Engineer: The target is a ubiquitin-like domain-containing protein from Paramecium sonneborni.

Target sequence: MNQNITLLISCQEKGKIYNIEIDADSLVEELIAEFTELLNASNQSVSFLYHQRRLEPKQSFRSQGVVKGSQLELILKHHGGYIIFNQNE

Starting nanobody, numbered sequentially: QVQLVESVGGLVQPGDSLRLSCAASGPVKFPGLMAWFRQVPGKEREFVSHINVEGRANYADSVEGRFTISRDSAKRTVYLQMNTLAPEDTAAYYCAATLEENEDPSRPEGYGSWGQGTLVTVSS

Analyst: Every structure and outcome here is a computer prediction, with no laboratory measurement behind it.

Engineer: The first round is V28Y/G32R/L99I. In the binder's CDR1, V28 rests against target E30 and E34, and G32 makes a backbone hydrogen bond with target N19. L99, in CDR3, also bonds to N19's backbone and packs against target I20 and L38. What happens?

Analyst: Predicted binding is far weaker, so the starting design stays. The model finds no reliable placement for the variant. Arginine may crowd a spot suited to glycine, but any of the substitutions could be responsible.

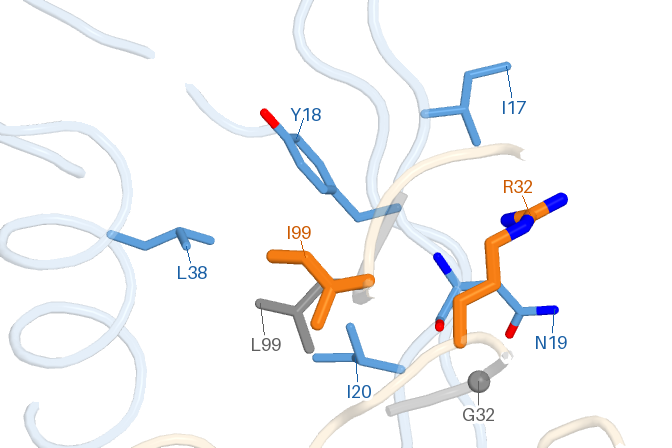
Binder substitutions L99I and G32R near target N19, I20 and L38, with old side chains gray, new ones orange and target residues blue. In every panel, a dashed line is a polar contact in that particular model; only those that persist from model to model count as bonds in the text.

Engineer: What about F30I/P31T/E101Y? In CDR1, F30 lies against target E21 and bonds to its backbone, while P31 grazes target N19. In CDR3, E101 touches target L8 and I17, pairing with I17's backbone.

Analyst: This comes out far ahead in the prediction and becomes the running best. Binder I30 nestles among target I20, I22, L31 and E34, between strand and helix. T31 takes over the backbone bond to E21 and adds another hydrogen bond, while Y101 keeps its hold on I17. Binder V53 gains target I20 and E54 gains target T6, though G32's bond and the P27 and L99 contacts with the helix go.

Unlike proline, threonine has a backbone NH to donate, which may let the loop shift and bury isoleucine in a hydrophobic patch. The substitutions arrive together, so none gets sole credit.

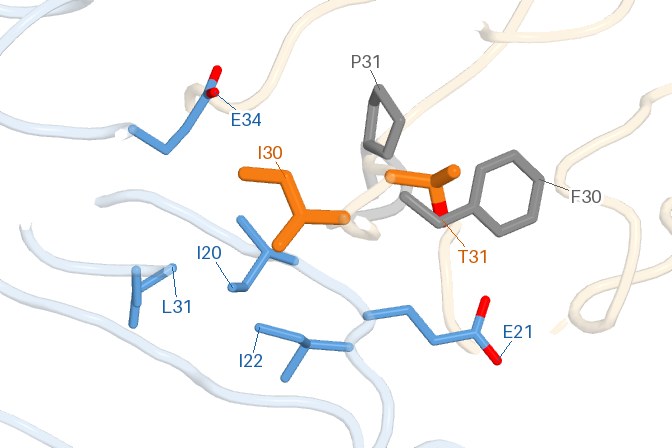
Binder F30I and P31T beside target I20, E21, I22, L31 and E34.

Engineer: Next is V28I/E54R/Y101F. V28 leans on target E34, E54 in CDR2 hydrogen-bonds to target T6, and Y101 pairs with target I17.

Analyst: It ranks far lower and is dropped. Binder I28 and F101 keep their predecessors' contacts, but R54 only brushes T6. The lost hydrogen bond is the visible suspect, though it may not explain so large a fall.

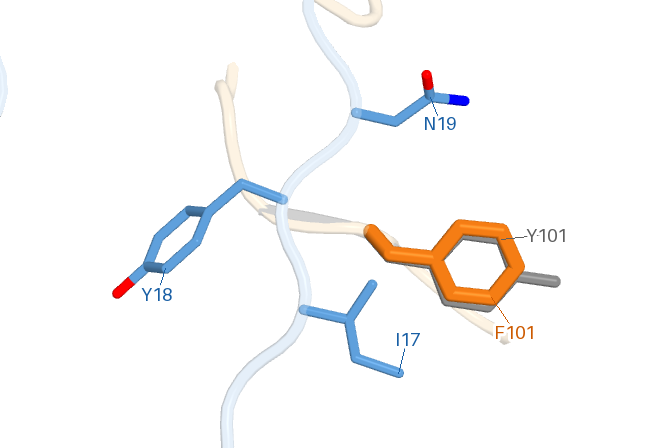
Binder Y101F beside target I17, Y18 and N19.

Engineer: And L33G/V53M/Y101N? L33 in CDR1 just reaches target N19, V53 in CDR2 sits over target T6, N19, I20 and E21, and Y101 lies against target I17.

Analyst: By the model, this is much less likely to bind, and no dependable complex emerges. Glycine could loosen CDR1, methionine could be too long, or asparagine could cover I17 poorly.

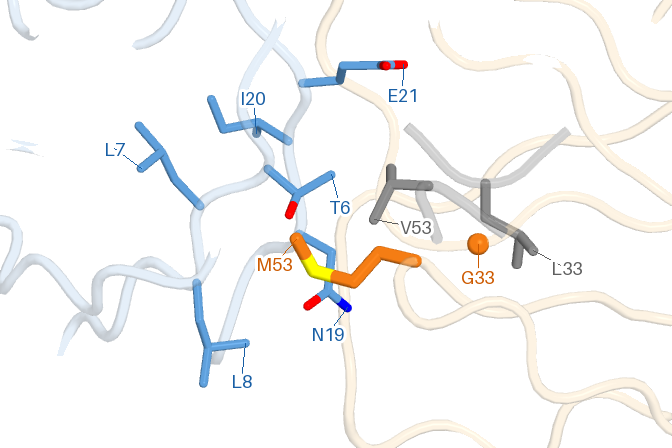
Binder V53M and L33G near target T6, N19, I20 and E21.

Engineer: How does I30T/T31Y/G32D fare? I30 occupies the target's hydrophobic patch, T31 bonds to target E21, and G32 skims target N19 and I20.

Analyst: It falls far behind in the prediction, and the binder docks differently. T30 bonds to the backbone of target E21, Y31 reaches target E34 and L38, and D32 has no lasting partner. Giving up isoleucine's packing plausibly contributes.

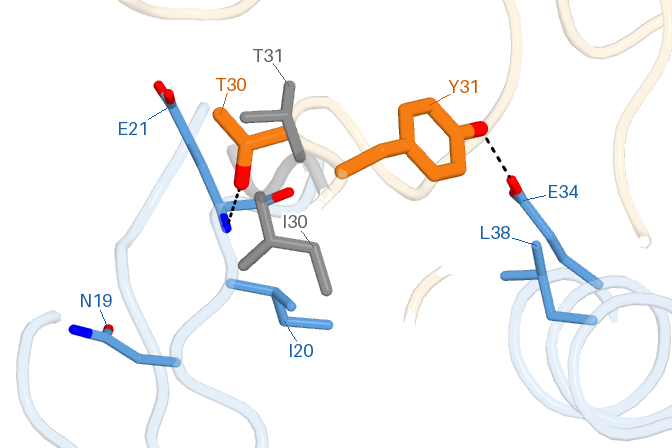
Binder I30T and T31Y near target I20, E21, E34 and L38, with the old binder laid onto the new pose.

Engineer: Then G32Q/L33R/V53I. G32 and L33 sit at the edge of target N19, and V53 covers the strand surface from target T6 to E21.

Analyst: Modelled binding is much weaker, with no trustworthy pose. Each substitution adds size close to the target's strands, so crowding is a reasonable guess.

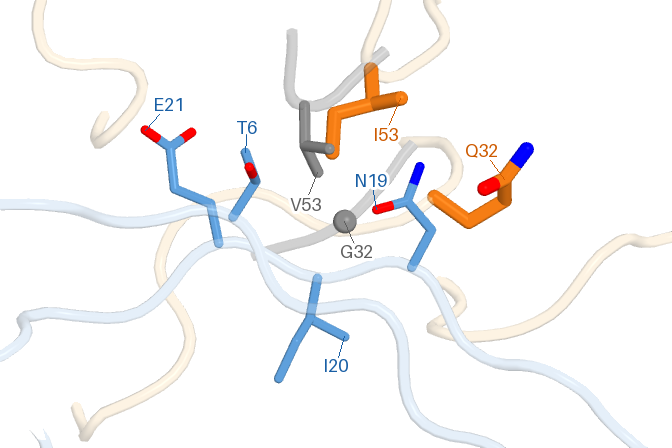
Binder V53I and G32Q near target T6, N19, I20 and E21.

Engineer: Consider I30L/G32N/L99K. I30 and L99 both pack against target I20, which G32 touches lightly, and L99 pairs with the backbone of target N19.

Analyst: The variant ranks far lower and cannot be placed confidently. Lysine would bring charge to a greasy surface, and position 32 again loses its glycine, so this says little about leucine alone at 30.

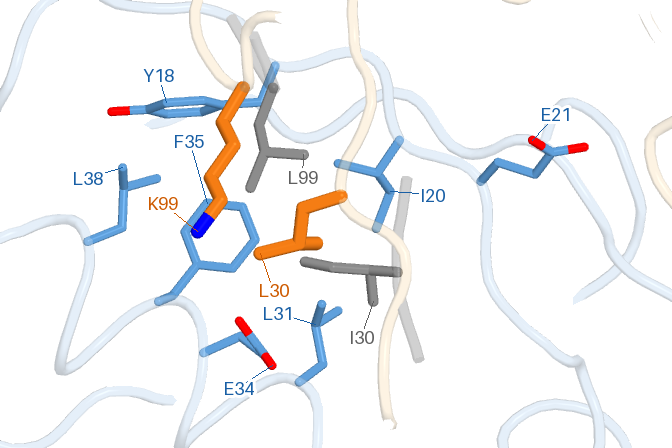
Binder I30L and L99K near target I20, L31, F35 and L38.

Engineer: What does V28S do by itself? The valine rests on E34 in the target's helix.

Analyst: Predicted binding is stronger, making this the running best. S28 hydrogen-bonds to E34. Its neighbour K29 gains a salt bridge with target E30 and a backbone bond to E34, and binder L99 regains target L38. The gain belongs to serine, probably because a small hydroxyl suits this acidic surface and lets the loop settle closer.

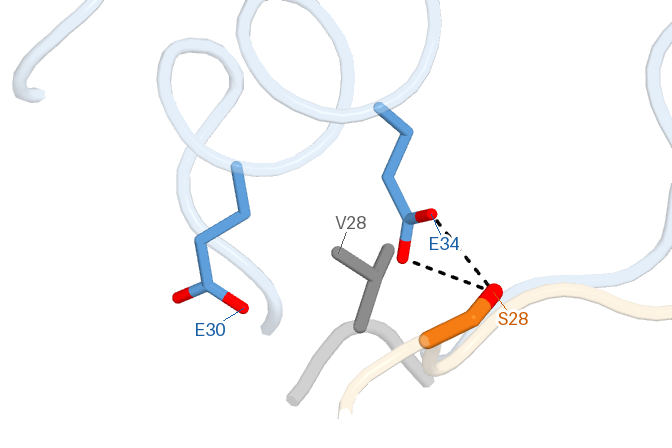
Binder V28S beside target E30 and E34.

Engineer: Now I30T/L99I/E100R. I30 fills the hydrophobic patch, and L99 touches target N19, I20 and L38. E100, in CDR3, packs against target K16 and Y18 and forms a salt bridge with K16.

Analyst: That comes out behind in the prediction, so it is set aside. Binder T30 keeps I20 and bonds to target E34, but loses target I22 and L31. I99 keeps its backbone bond and trades L38 for target Y18 and F35, while T31 loses a hydrogen bond to target E21. R100 puts positive charge beside K16. Repulsion and thinner packing could both matter.

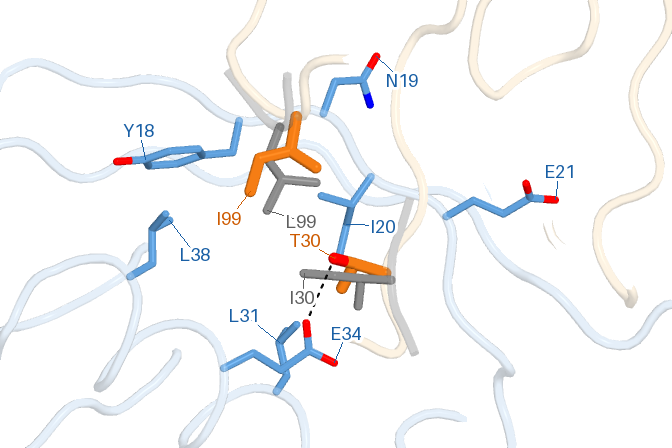
Binder I30T and L99I near target Y18, I20, E34 and L38.

Engineer: What of I30R/V53H/L99I? All these binder residues currently pack against target I20, with V53 also covering target T6, N19 and E21.

Analyst: The model rates it far less likely to bind. R30 forms a salt bridge with target E34, H53 bonds to T6, and I99 keeps leucine's contacts. But R30 leaves target I22 and L31, H53 leaves N19 and I20, and binder S28 and K29 lose their bonds to the helix. The new polar contacts apparently cannot repay those losses.

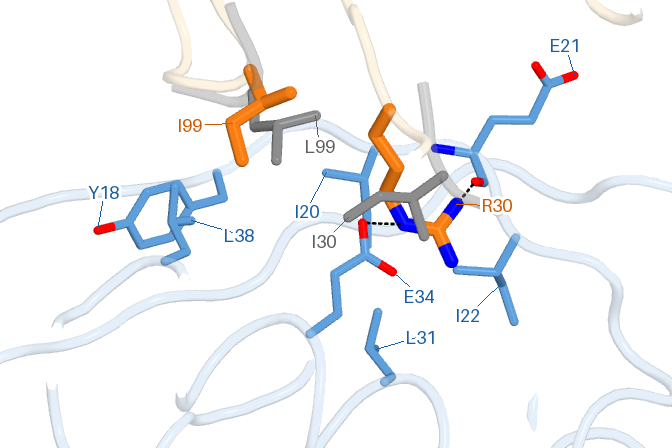
Binder I30R and L99I near target I20, I22, E34 and L38.

Engineer: Take P27Y/S28R/I30Y, all in CDR1. P27 has no stable contact, S28 bonds to target E34, and I30 lies between the target's strand and helix.

Analyst: It ranks much lower. R28 makes a salt bridge with E34, which Y27 only grazes, and Y30 no longer reaches target I20. Binder K29 loses its backbone bond to E34, and L99 loses target L38. The bulkier loop may fit the helix less closely.

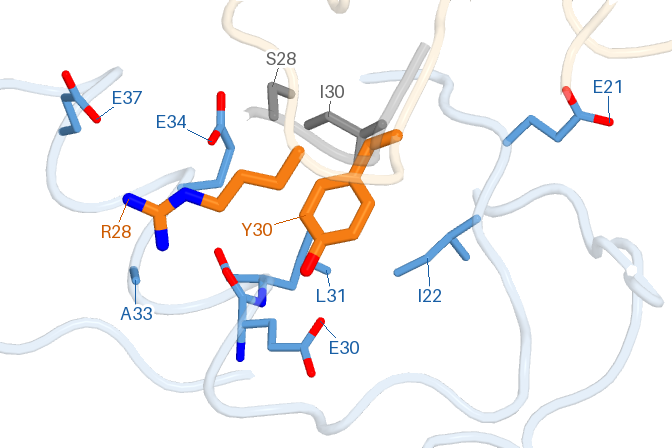
Binder I30Y and S28R beside target I22, E30, L31 and E34.

Engineer: And I30K/E54R/Y101F? I30 packs into the patch around target I20, E54 bonds to target T6, and Y101 holds target I17.

Analyst: Predicted binding is far weaker, without a credible pose. E54R and Y101F already appeared together in a losing round, and lysine at 30 may add the cost of burying a charge.

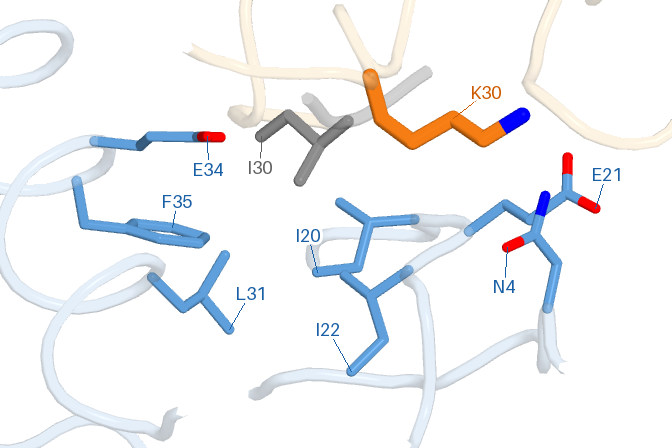
Binder I30K near target I20, I22, L31 and E34.

Engineer: What about Y111F, at a CDR3 position with no persistent target contact?

Analyst: It ranks about level, and the running best stays. Phenylalanine makes no contact either, so the interface seems indifferent to the hydroxyl.

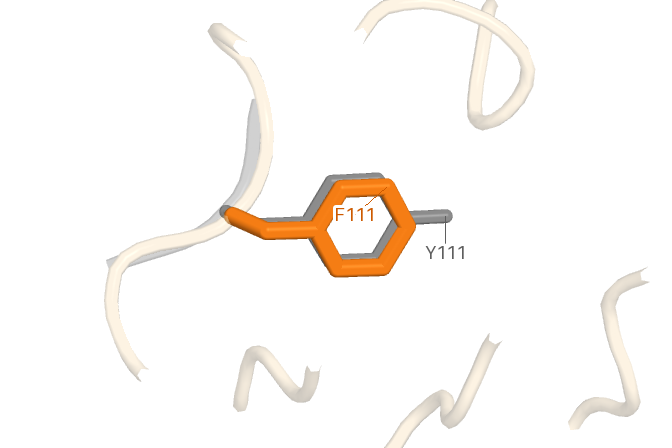
Binder Y111F, with no target residue close enough to draw.

Engineer: And P105L? That CDR3 proline also sits clear of the target.

Analyst: Predicted binding is essentially unchanged, and proline is kept. Leucine finds no partner, which suggests this stretch contributes little directly.

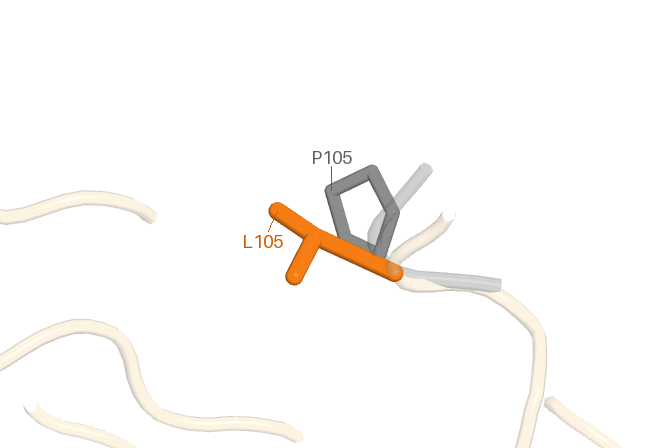
Binder P105L, with no target residue near enough to show.

Engineer: Next comes T31Q/M34R/G110Q. T31 bonds to target E21, both backbone to backbone and through another hydrogen bond. M34 in CDR1 and G110 in CDR3 have no regular target contact.

Analyst: This comes out ahead in the prediction and is the new running best. Q31 keeps only the backbone bond, while R34 and Q110 stay off the target. The contacts don't explain the gain, though they suggest threonine's extra bond is dispensable.

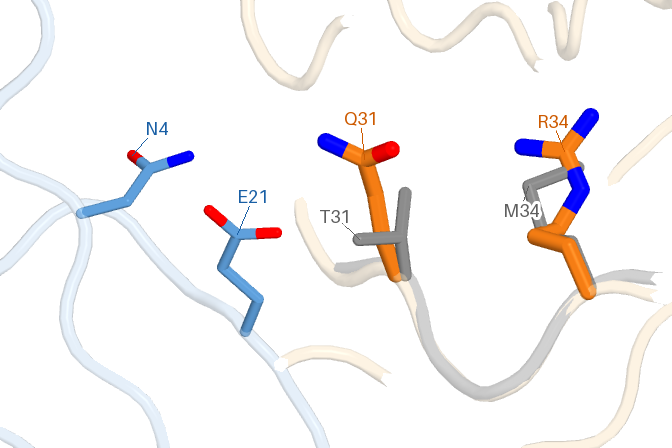
Binder T31Q and M34R, with target N4 and E21.

Engineer: How about I30D/Q31W/V53D? I30 and V53 pack against target I20, and Q31 pairs with the backbone of target E21.

Analyst: By the model, binding is far less likely, and no firm pose appears. The aspartates would replace hydrophobic packing with negative charge near target E21 and E34, and tryptophan may be hard to accommodate.

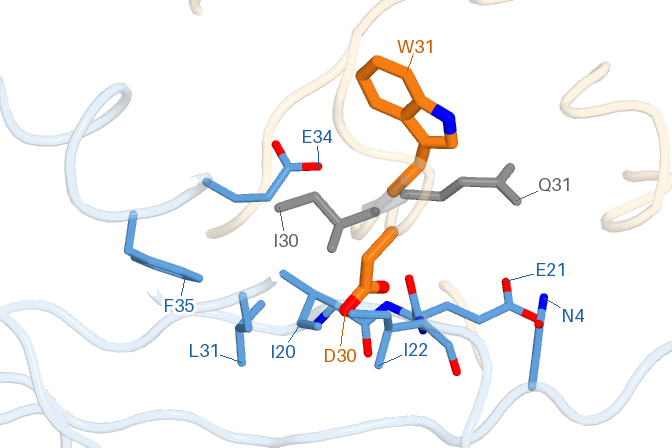
Binder I30D and Q31W near target I20, E21 and E34, with the variant laid onto the earlier design's pose.

Engineer: Then I30R/L33A/E54R. I30 sits in the hydrophobic patch, L33 brushes target N19, and E54 bonds to target T6.

Analyst: It lands far behind in the prediction, with its placement unresolved. Both arginines have featured in earlier steep falls, always alongside other substitutions, so the blame cannot be divided.

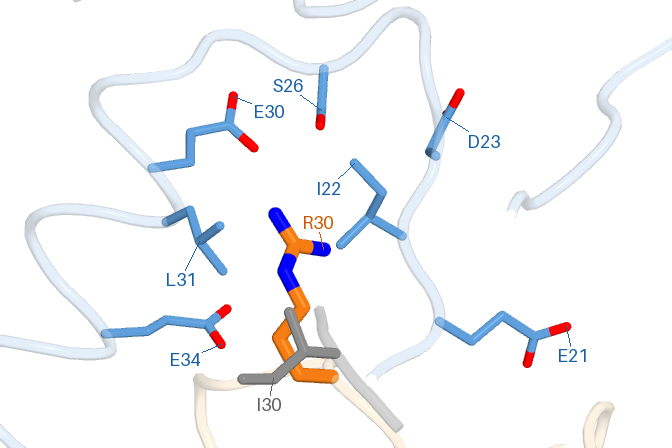
Binder I30R near target I22, E30, L31 and E34.

Engineer: And V53S/E54S/Y101L? V53 covers target T6, N19, I20 and E21, E54 bonds to T6, and Y101 packs against target I17.

Analyst: This ranks lower and is not kept. Binder S53 bonds to N19 and still touches I20 and E21, and L101 preserves the I17 contacts. However, S53 leaves T6 and S54 scarcely reaches it, so a looser grip there is the likely cost.

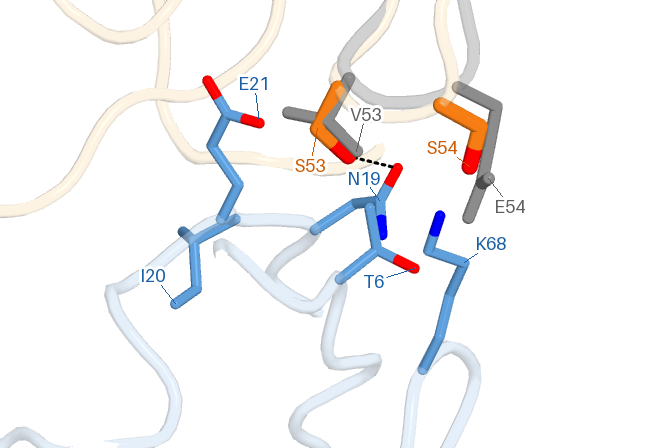
Binder V53S and E54S near target T6, N19, I20 and E21.

Engineer: Which design is best overall?

Analyst: The one carrying V28S/F30I/P31Q/M34R/E101Y/G110Q. It ranks far above the start, and its interface is predicted with confidence.

Its sequence is: QVQLVESVGGLVQPGDSLRLSCAASGPSKIQGLRAWFRQVPGKEREFVSHINVEGRANYADSVEGRFTISRDSAKRTVYLQMNTLAPEDTAAYYCAATLEYNEDPSRPEQYGSWGQGTLVTVSS

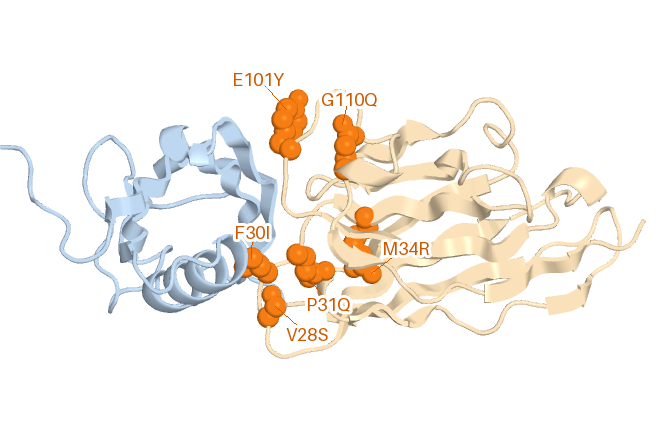
The whole final complex, with the target pale blue, the binder pale orange and side chains that differ from the start as orange spheres.

Engineer: So what does this target want from a binder?

Analyst: The predictions favor backbone pairing along its exposed strand: binder 101 with target I17, 99 with N19, and 31 with E21. Tyrosine, leucine and glutamine fill those places in the best design. They also favor compact hydrophobic side chains, with isoleucine at 30 against target I20, I22 and L31, and valine at 53 over the strands.

Around that core, they favor matched polar partners: binder S28 and K29 for the acidic helix, E54 for target T6, S73 for target E21, and E100 for target K16.

They disfavor charge or bulk at binder 30 and 53, replacing G32, and arginine at 54 or 100. Those warnings come from combined substitutions, so each is tentative, and only serine at 28 shows a predicted gain on its own.